How does a small protein hold on to a surface that combines an open strand edge, exposed hydrophobic side chains and scattered charges? The strand edge offers backbone hydrogen bonds, the hydrophobic groups need a cover of the right shape, and the charges need either partners or water. That is the problem posed by our target, a DUF535 domain-containing protein from Gammaproteobacteria. Every structure and binding effect here is a computer prediction, with nothing measured.

The target sequence: MDSGIMLQQLSLILQSSSKITVGPEHRKAKLSPLKYGPVVGRGLYFFMALLNSKDIYRMERDTLSQFKSLIRTHPEAIPSVLWPYQCSSWNISSRVNHLYNHFVTLSELKYEIDCKANRQYVLVDGHQVYPRLRIVIDKNDLFMREGMITLNLFIGHDRVFTIAFSFHKNKQGQVCAIIGAIQGRRMQGITDLYREMTKKTYGIRPRDLMIEVFQILCRLSGVNRIYAVSESHRQHRHPFYCLKDKMSEPSVNYDEVWSDRSGVRCNDAFFELPLKPPRKPLSNIVSKKRSMYRNRYSLLQRLEKEIGSGLIMLGSRIRDNEQHCSTAPSQGLVNHRHINRTDSAISQNPT

The starting minibinder, 88 residues long: MIRIPRRLLSRSDRALRSADGEPLPPETKEWVRRRLRRGWRVAPLPPTPEEGRRYRYVFIRDGLPAVLAVFDEDGELVLIRPVEVELV

This is the structural model for those sequences.
């Protein structure tokens, strides 16, 4: 290990710290070093990079190329390279691979979801039997340690549930979504809002509705598999809005959350969720509850159509003159033999 | 419901100037031009006191939900949502 390689890694560290954008959203995050302004924040990130210098020095060439690309094109992700991100067992090389893969995968999705900070995509704005319900995709820096995108349920102006997630293309070339956090809201009156949500959705608990909406988004976006971080591997954090207040509910165990939703553990770090959760046949439901379940399923089917319309509204990446009838699957094939096969990082992958 | 005079609908990006007549940033213009090329028409909306110096536009295309797009004072896109529109 010579001084020339050390100087290259130090230059990369310096570039990463100087490229970190300091926007209002970064300064508002309570767990972000950028909270203290650009000079102190860059200094803290530079110090974190020095603490990781050995691991940065040992990065393979392809991983270094991905890191340089992230610094140039998505500097907002650099804090997540230097700080624990999404899966607690990922080392820095794994975080670089996953963050880079996220943005590449996102850029190849059918719909234009890749928004800048402080941008919101409102997929559903109160058109179902529940006019106050809104479904919003944004890039919320409060969850930057759990995912690069947030999917949110709003009731009126109140954010009441969030899934933080990112995309990933696995070694088989399948599009995956990875859930890093699912989080309710702590606020005055939240219990009444959750009760209203449950009533208006024919008995769907707010957390279950959040997961159902996420599964709908995944199916419509062309996601093949859904992974979720296990309890033992989640980032230890408190809800950003709830740091000043006592929690109104006990902490939930993510393993129980995923298992309750037909998730199956695939390794120590991850569960796999079904793309479409199983439905009880109406014949297996007691007679007095059958109408409620029928209305519940009808509501979910309508919500799927509304989310689909919202995604179409955002716009397709396919140009008008390019053929829509051309599904040229062979032309879309690229040799994928090098997709993360020699990952020397010790981190577990959901795939 | 948003009522829009039909005469305000345009197939060009000339209607997308700031309140003081300055052109939009190139990135924002390209976002708009992609939609115009795909058959959308665009109309400006008057500002609201609650939104301050933000710029609001409605995009309309037959067979699709109408779209409200909101840009900040720097011309950066900050909100996209569906809206109900009546052409008058």
């Amino acid at each position: 290990m010579d001084s020339g390689i050390m100087l290259q890694q130090l230059s990369l560290i310096l570039q990463s710290s100087s490229k970190i954008t300091v926007g209002p959203e970064h300064r508002k995050a309570k767990l972000s070093p950028l909270k203290y302004g650009p000079v102190v924040g860059r200094g803290l990130y530079f110090f974190m990079a020095l603490l990781n210098s050995k691991d940065i020095y040992r990065m393979e060439r392809d991983t270094l190329s991905q890191f340089k690309s992230l610094i140039r094109t998505h500097p907002e992700a650099i804090p997540s390279v230097l700080w624990p991100y999404q899966c607690s067992s990922w080392n820095i090389s794994s975080r670089v691979n996953h963050l880079y893969n996220h943005f590449v995968t996102l850029s190849e999705l059918k719909y234009e979801i890749d928004c800048k900070a402080n941008r919101q995509y409102v997929l559903v704005d109160g058109h179902q039997v529940y006019p106050r319900l809104r479904i919003v995709i944004d890039k919320n820096d409060l969850f930057m340690r759990e995912g690069m995108i947030t999917l949110n349920l709003f009731i009126g102006h109140d954010r009441v549930f969030t899934i933080a997630f990112s995309f990933h293309k696995n070694k088989q070339g399948q599009v995956c979504a990875i859930i890093g956090a699912i989080q309710g809201r702590r606020m005055q009156g939240i219990t009444d809002l959750y009760r209203e949500m449950t009533k208006k959705t024919y008995g769907i608990r707010p957390r279950d509705l959040m997961i159902e909406v996420f599964q709908i988004l995944c199916r419509l976006s062309g996601v093949n598999r859904i992974y979720a971080v296990s309890e033992s591997h989640r980032q230890h954090r408190h809800p950003f809005y709830c740091l000043k207040d006592k929690m109104s509910e006990p902490s939930v165990n993510y393993d129980e959350v995923w298992s309750d939703r037909s998730g199956v553990r695939c390794n120590d770090a991850f569960f796999e969720l079904p793309l479409k959760p199983p439905r009880k046949p109406l014949s297996n439901i007691v007679s007095k509850k059958r109408s409620m379940y029928r209305n519940r399923y009808s509501l979910l089917q309508r919500l799927e159509k509304e989310i689909g319309s919202g995604l179409i509204m955002l716009g397709s990446r396919i140009r008008d003159n390019e053929q829509h009838c051309s599904t040229a699957p062979s032309q879309g094939l690229v040799n994928h033999r090098h997709i993360n096969r020699t990952d020397s990082a010790i981190s577990q992958n959901p795939t | 419901m948003i009522r829009i005079p039909r005469r305000l609908l345009s197939r060009s990006d000339r209607a997308l100037r700031s309140a003081d007549g300055e052109p939009l940033p190139p990135e924002t213009k390209e976002w708009v031009r992609r939609r115009l090329r795909r058959g959308w028409r665009v109309a400006p909306l008057p500002p609201t006191p609650e939104e301050g110096r933000r710029y609001r536009y409605v995009f309309i295309r037959d067979g699709l939900p109408a779209v409200l797009a909101v840009f900040d004072e720097d011309g950066e896109l900050v909100l996209i949502r569906p809206v109900e529109v009546e052409l008058v």

In the starting model, binder strand 5 pairs with a target strand, the backbones of V78 and I80 bonding to target Q120, and I80 also to V122. Binder V67, I80 and P82 gather around M313 on a target helix. From binder helix 1, R34, R35 and R38 form salt bridges with target E112. Each variant is made from the best design so far, the working design, and compared with it.

## Variant 1: Y57F

We begin with Y57F, and the predicted effect is positive. This swap removes a hydroxyl from a ring on binder strand 3. Neither ring makes a lasting contact with the target, so the interface does not explain the gain, though phenylalanine may suit the binder's own fold. F57 enters the working design.

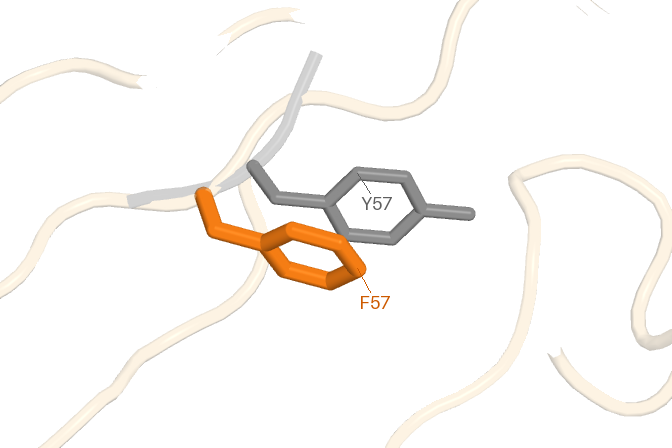
Y57F is shown with the old side chain gray and the new one orange; target residues, blue in other close-ups, are too distant to be drawn. The close-ups each come from a single predicted structure, whose polar contacts are dashed; a bond that most other predictions lack is treated as absent in the text.

## Variant 2: P82Y

P82Y gives a far poorer predicted binder. The proline on strand 5 rests against target V122 and M313, whereas with tyrosine the binder cannot be placed reliably. A compact ring probably fits between the target's strand and helix where a long aromatic side chain cannot, and proline's backbone rigidity may also help. P82 stays.

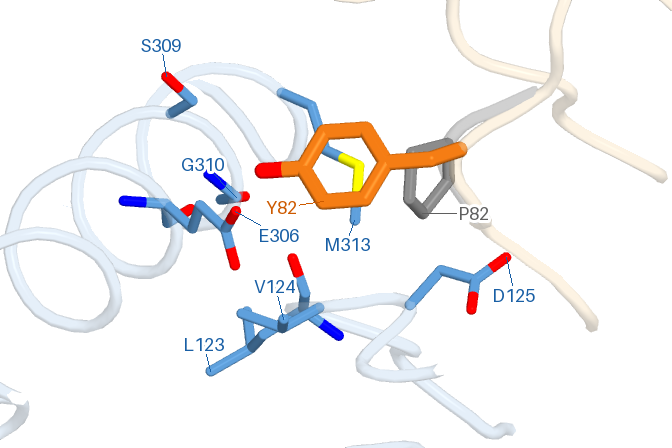
P82Y is laid onto the earlier design's pose, with target residues including L123, D125, S309 and M313.

## Variant 3: I4V

With I4V, the modelled interaction gets stronger. Position 4 lies on binder strand 1 and has no steady contact with the target before or after. The changes appear on helix 1: W31 now touches target M313, and R35 gains a salt bridge to E112 and a hydrogen bond to the M313 backbone. Meanwhile R35 and R38 release the backbones of target L314 and S316, respectively. Trimming a carbon may let the helix settle differently. V4 is carried forward with F57.

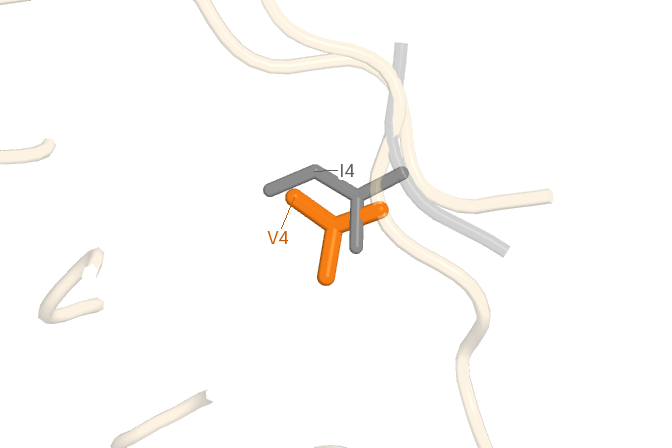
I4V is shown with no target residue near enough to draw.

## Variant 4: I80A

I80A is far inferior by the score. On strand 5, isoleucine does double duty, bonding through its backbone to target Q120 and V122 while its side chain lies against Y121 and M313. The alanine variant has no dependable binding pose. Since alanine retains the same backbone groups, the likely lesson is that strand pairing needs hydrophobic support here. We keep I80.

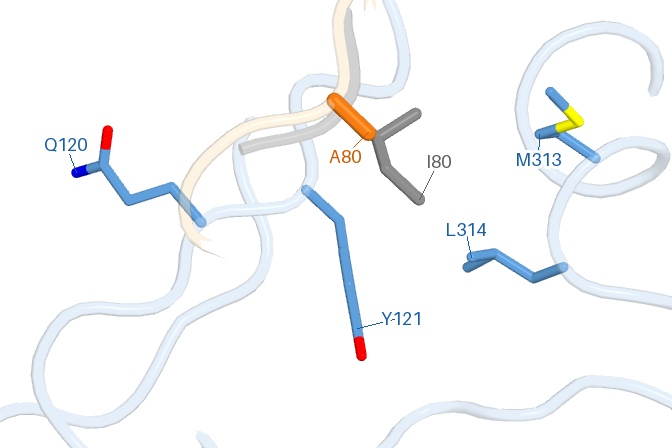
I80A is overlaid on the earlier design's pose, beside target Q120, Y121, M313 and L314.

## Variant 5: R38Y/F59L/E76Y

Together, R38Y/F59L/E76Y have a strongly negative predicted effect. On helix 1, R38 bonds to the backbones of target G315 and R317, while tyrosine only grazes S316. On strand 3, leucine loses the contact F59 makes with target M313. In a binder loop, E76 trades salt bridges with target K116 and R119 for a ring lying against R119. Binder W31, R35 and W40 also stop packing against M313, although P82 gains that contact. No single swap can take the blame, and none is kept.

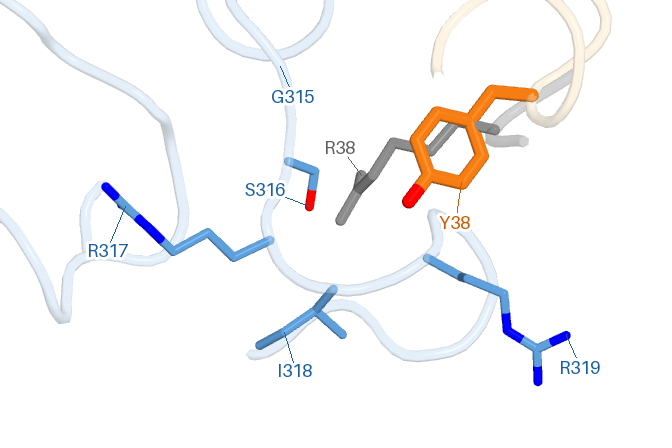
R38Y appears beside the target stretch from G315 to R319.

## Variant 6: W31R

The modelled interaction gets much weaker with W31R. Tryptophan on helix 1 leans on target M313, and with arginine no convincing complex emerges. A charged group is presumably a poor substitute for a broad aromatic face beside methionine, and it may disturb the binder's own packing too. The working design retains W31.

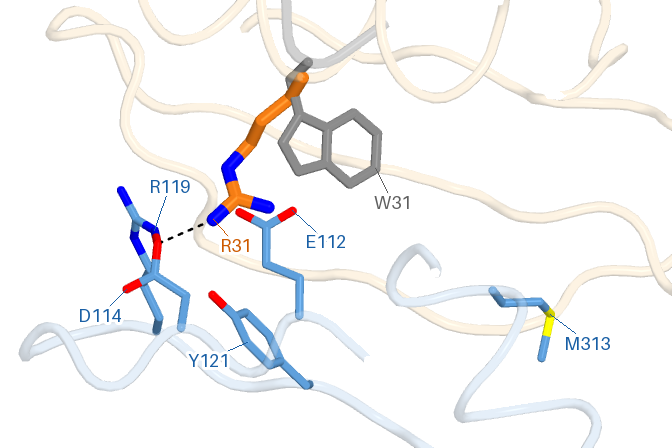
W31R is drawn with target E112, D114, R119, Y121 and M313.

## Variant 7: L77E

Next comes L77E, a much poorer predicted binder. Leucine, in the loop before strand 5, makes a backbone hydrogen bond with target R119 and nestles against R119 and Y121. Glutamate might seem a natural partner for arginine, yet the variant's placement is uncertain. This spot appears to favor nonpolar contact with the arginine's carbon chain and the tyrosine ring. The swap is dropped.

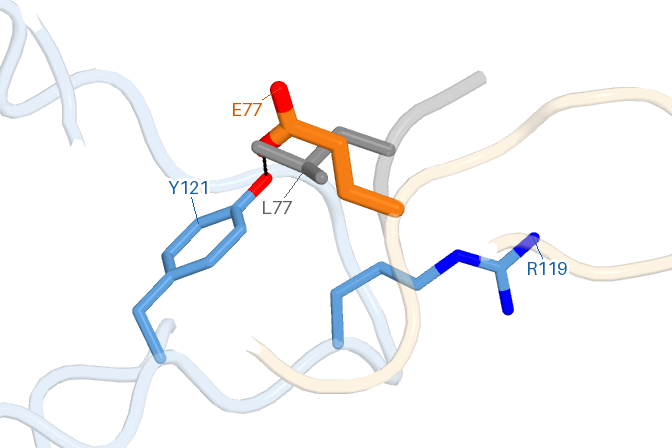
L77E is shown next to target R119 and Y121.

## Variant 8: L79S

For L79S, the predicted effect is strongly negative. Leucine on strand 5 lies across target Q120, and the serine variant finds no well-defined position on the target. Serine offers little packing surface, and it may leave the neighboring backbone hydrogen bonds more exposed to water. L79 remains.

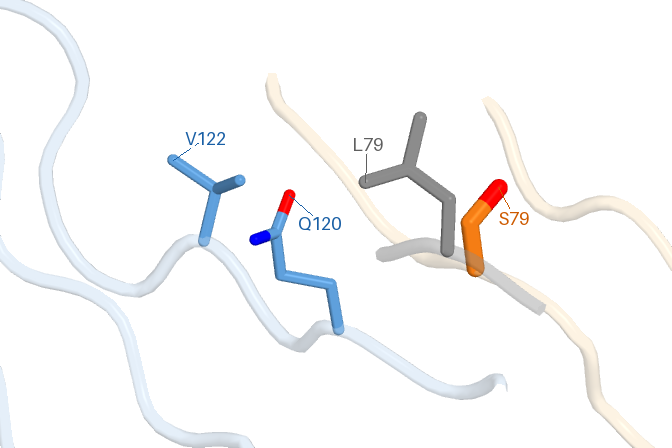
L79S appears with target Q120 and V122.

## Variant 9: R37D

R37D is inferior by the score. Neither residue at this helix 1 position holds a contact with the target, but the neighbors shift. Binder R35 loses its salt bridge to target E112 and gains a bond to the L314 backbone, while R38 loses its bond to G315 and its packing against S316. The reversed charge may distract these arginines, or be unwelcome near an acidic part of the target. We keep R37.

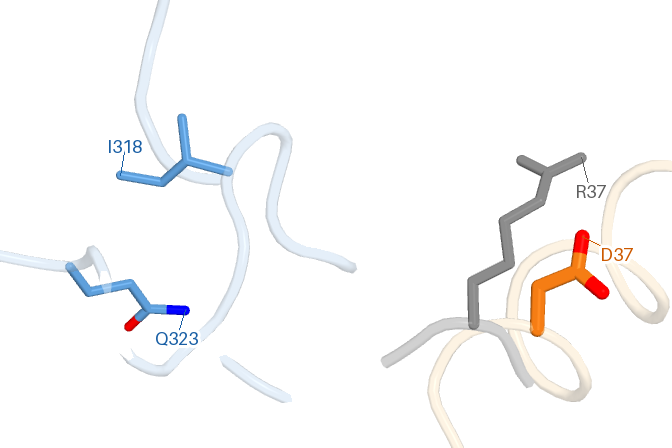
R37D is drawn with target I318 and Q323.

## Variant 10: V67L

V67L makes the modelled interaction far weaker. Valine on binder strand 4 touches target M313, while leucine leaves the complex without a trustworthy pose. Both are hydrophobic, so size or shape is the likelier cause: there may be no room for a longer side chain beside the methionine. Leucine is not carried forward.

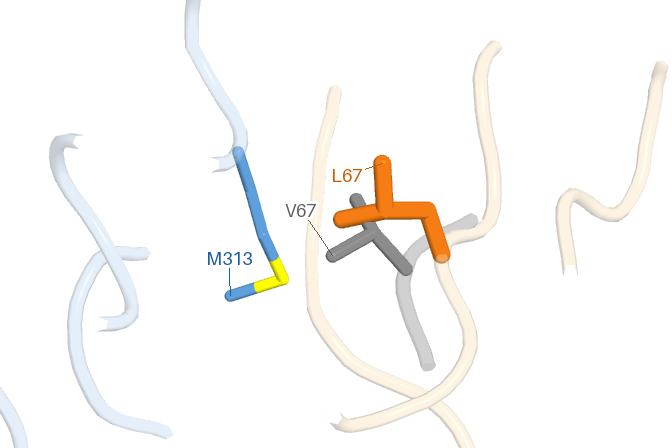
V67L is shown beside target M313.

## Variant 11: R35M/E76N/V78L

The combination R35M/E76N/V78L yields a far poorer predicted binder. R35 pairs with target E112 and hydrogen-bonds to S316 and the M313 backbone, whereas methionine merely brushes M313. Asparagine at 76 gives up the salt bridges to target K116 and R119, and leucine at 78 preserves the backbone bond to Q120. Binder W31 and W40 also come away from M313. Lost charge pairing is a plausible cause, but the swaps are not separated, and all are discarded.

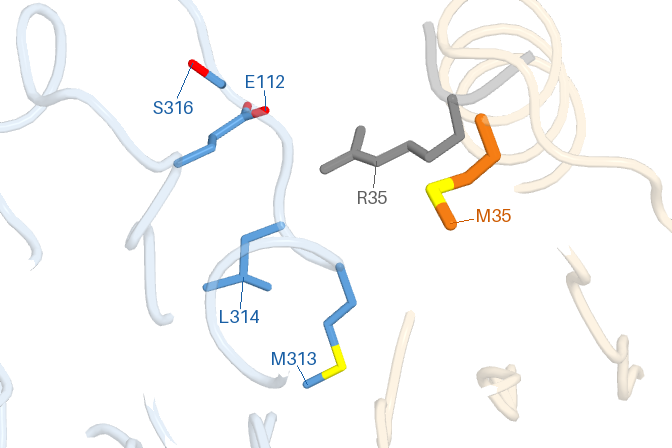
R35M appears among target E112, M313, L314 and S316.

## Variant 12: R38Y/V78Y/L79Y

By the score, R38Y/V78Y/L79Y is greatly inferior. Y38 bonds to the backbone of target S316 in place of arginine's bonds to G315 and R317. Y78 keeps the strand pairing and touches target R119, as binder L77 stops packing there, and Y79 reaches V122 as well as Q120. The rings find partners, so the contacts do not readily explain so large a loss. The working design is unchanged.

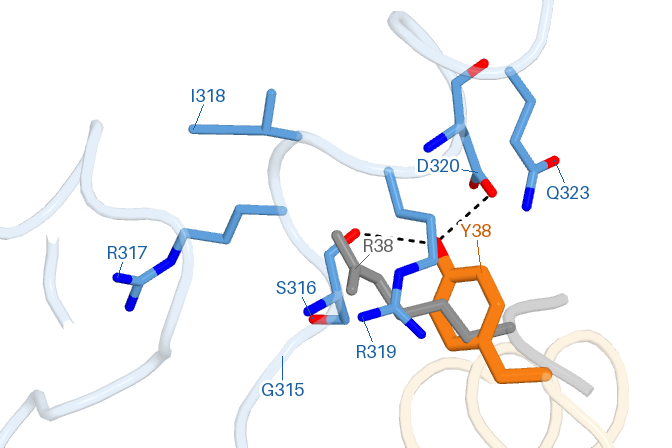
R38Y is shown with target G315 through D320, and Q323.

## Variant 13: R37S/P65N/V78Y

The predicted effect of R37S/P65N/V78Y is sharply negative. Beforehand, R37 has no persistent target contact, P65 in a binder loop rests on target S309, and V78 pairs with Q120. Afterwards, the pose is too uncertain to read. Losing proline may loosen the loop, and V78Y also occurs in the previous variant, but neither is tested alone. None of these swaps is retained.

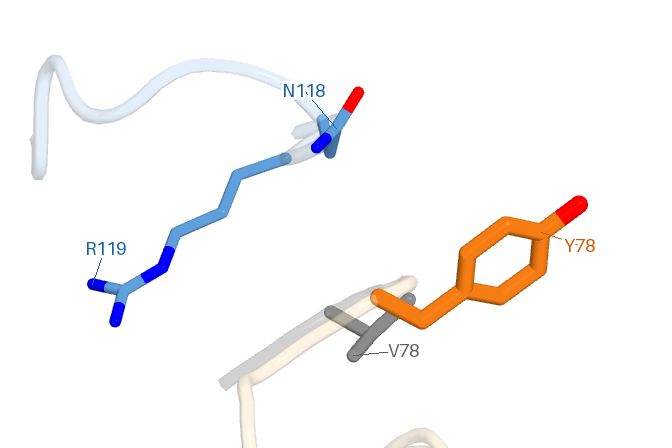
V78Y is drawn beside target N118 and R119.

## Variant 14: L77F

With L77F, we get a much weaker modelled interaction. Phenylalanine keeps leucine's backbone bond to target R119 and its contacts with R119 and Y121, so the local contacts offer no explanation. Farther away, binder W31 and R35 stop packing against M313, R38 releases the G315 backbone, and R35 gains a bond to L314. Taken with L77E, this suggests that the position needs leucine's shape as well as its nonpolar character. L77 stays.

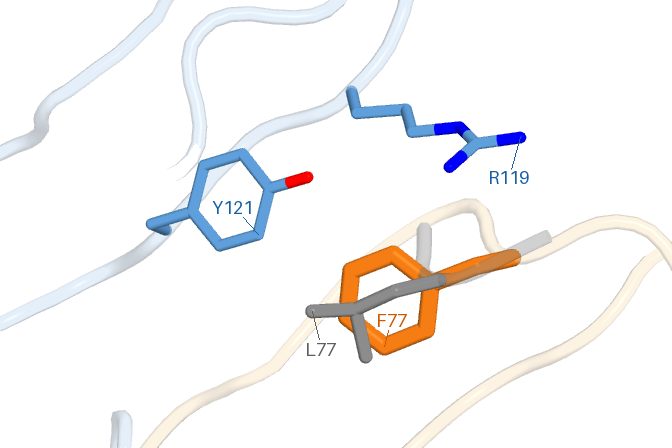
L77F appears alongside target R119 and Y121.

## Variant 15: E30R/Y55F/V67G

E30R/Y55F/V67G is a better predicted binder. Position 30 on helix 1 and position 55 on strand 3 have no steady target contact before or after, and glycine at 67 only skims target M313, where valine rests against it. Binder R38 now pairs with target E112 and bonds to the S316 backbone, while R35 leaves E112 and gains the L314 backbone. W31 and R35 stop packing against M313, so that loss, also seen with L77F, need not be harmful.

Extra room at 67 would fit the result with leucine, but the charge reversal at 30 or the lost hydroxyl at 55 could equally be responsible. All three swaps are kept.

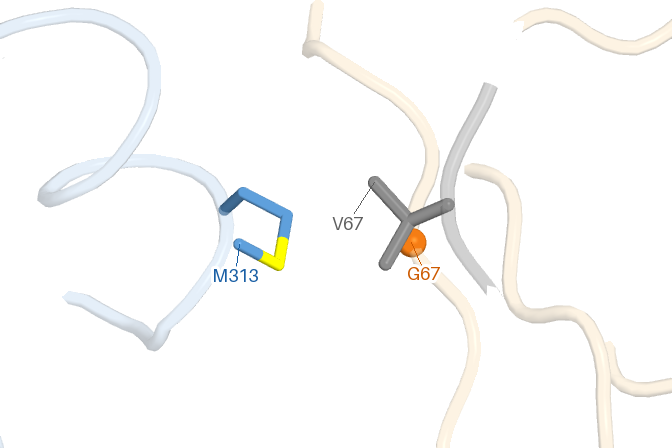
V67G is shown next to target M313.

## What the target asks of a binder

The overall best design carries I4V/E30R/Y55F/Y57F/V67G. It is a far better predicted binder than the start, and its interface is modelled with confidence.

The final sequence: MIRVPRRLLSRSDRALRSADGEPLPPETKRWVRRRLRRGWRVAPLPPTPEEGRRFRFVFIRDGLPAGLAVFDEDGELVLIRPVEVELV

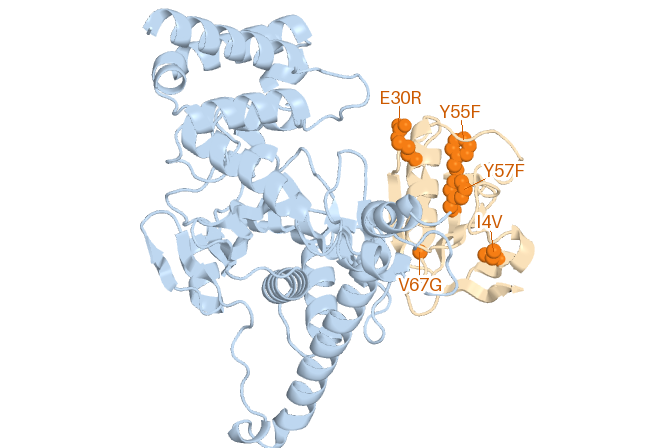
The final complex has the target in pale blue and the binder in pale orange, with side chains that differ from the start as orange spheres.

The predictions favor a binder strand paired with target Q120 and V122 through the backbones of positions 78 and 80, supported by nonpolar side chains of the right size. That means leucine at 77 against target R119, leucine at 79, isoleucine at 80 against Y121, M313 and L314, and a compact proline at 82. Binder F59, L64 and P65 extend the cover along the target helix, at M313, I312 and S309.

Around this core, the models favor arginines: binder R34 and R38 for target E112, R81 for D125, and R35 and R38 for the backbone at M313, L314 and S316. Variants replacing R35, R38 or the acidic E76 fare badly, although always alongside other swaps. The gains come with swaps mostly outside direct contact, which suggests that the supporting fold is worth exploring.

What the predictions disfavor is shrinking 79 or 80, putting a charge in place of W31 or L77, making 37 acidic, and adding bulk at 67, 77 or 82.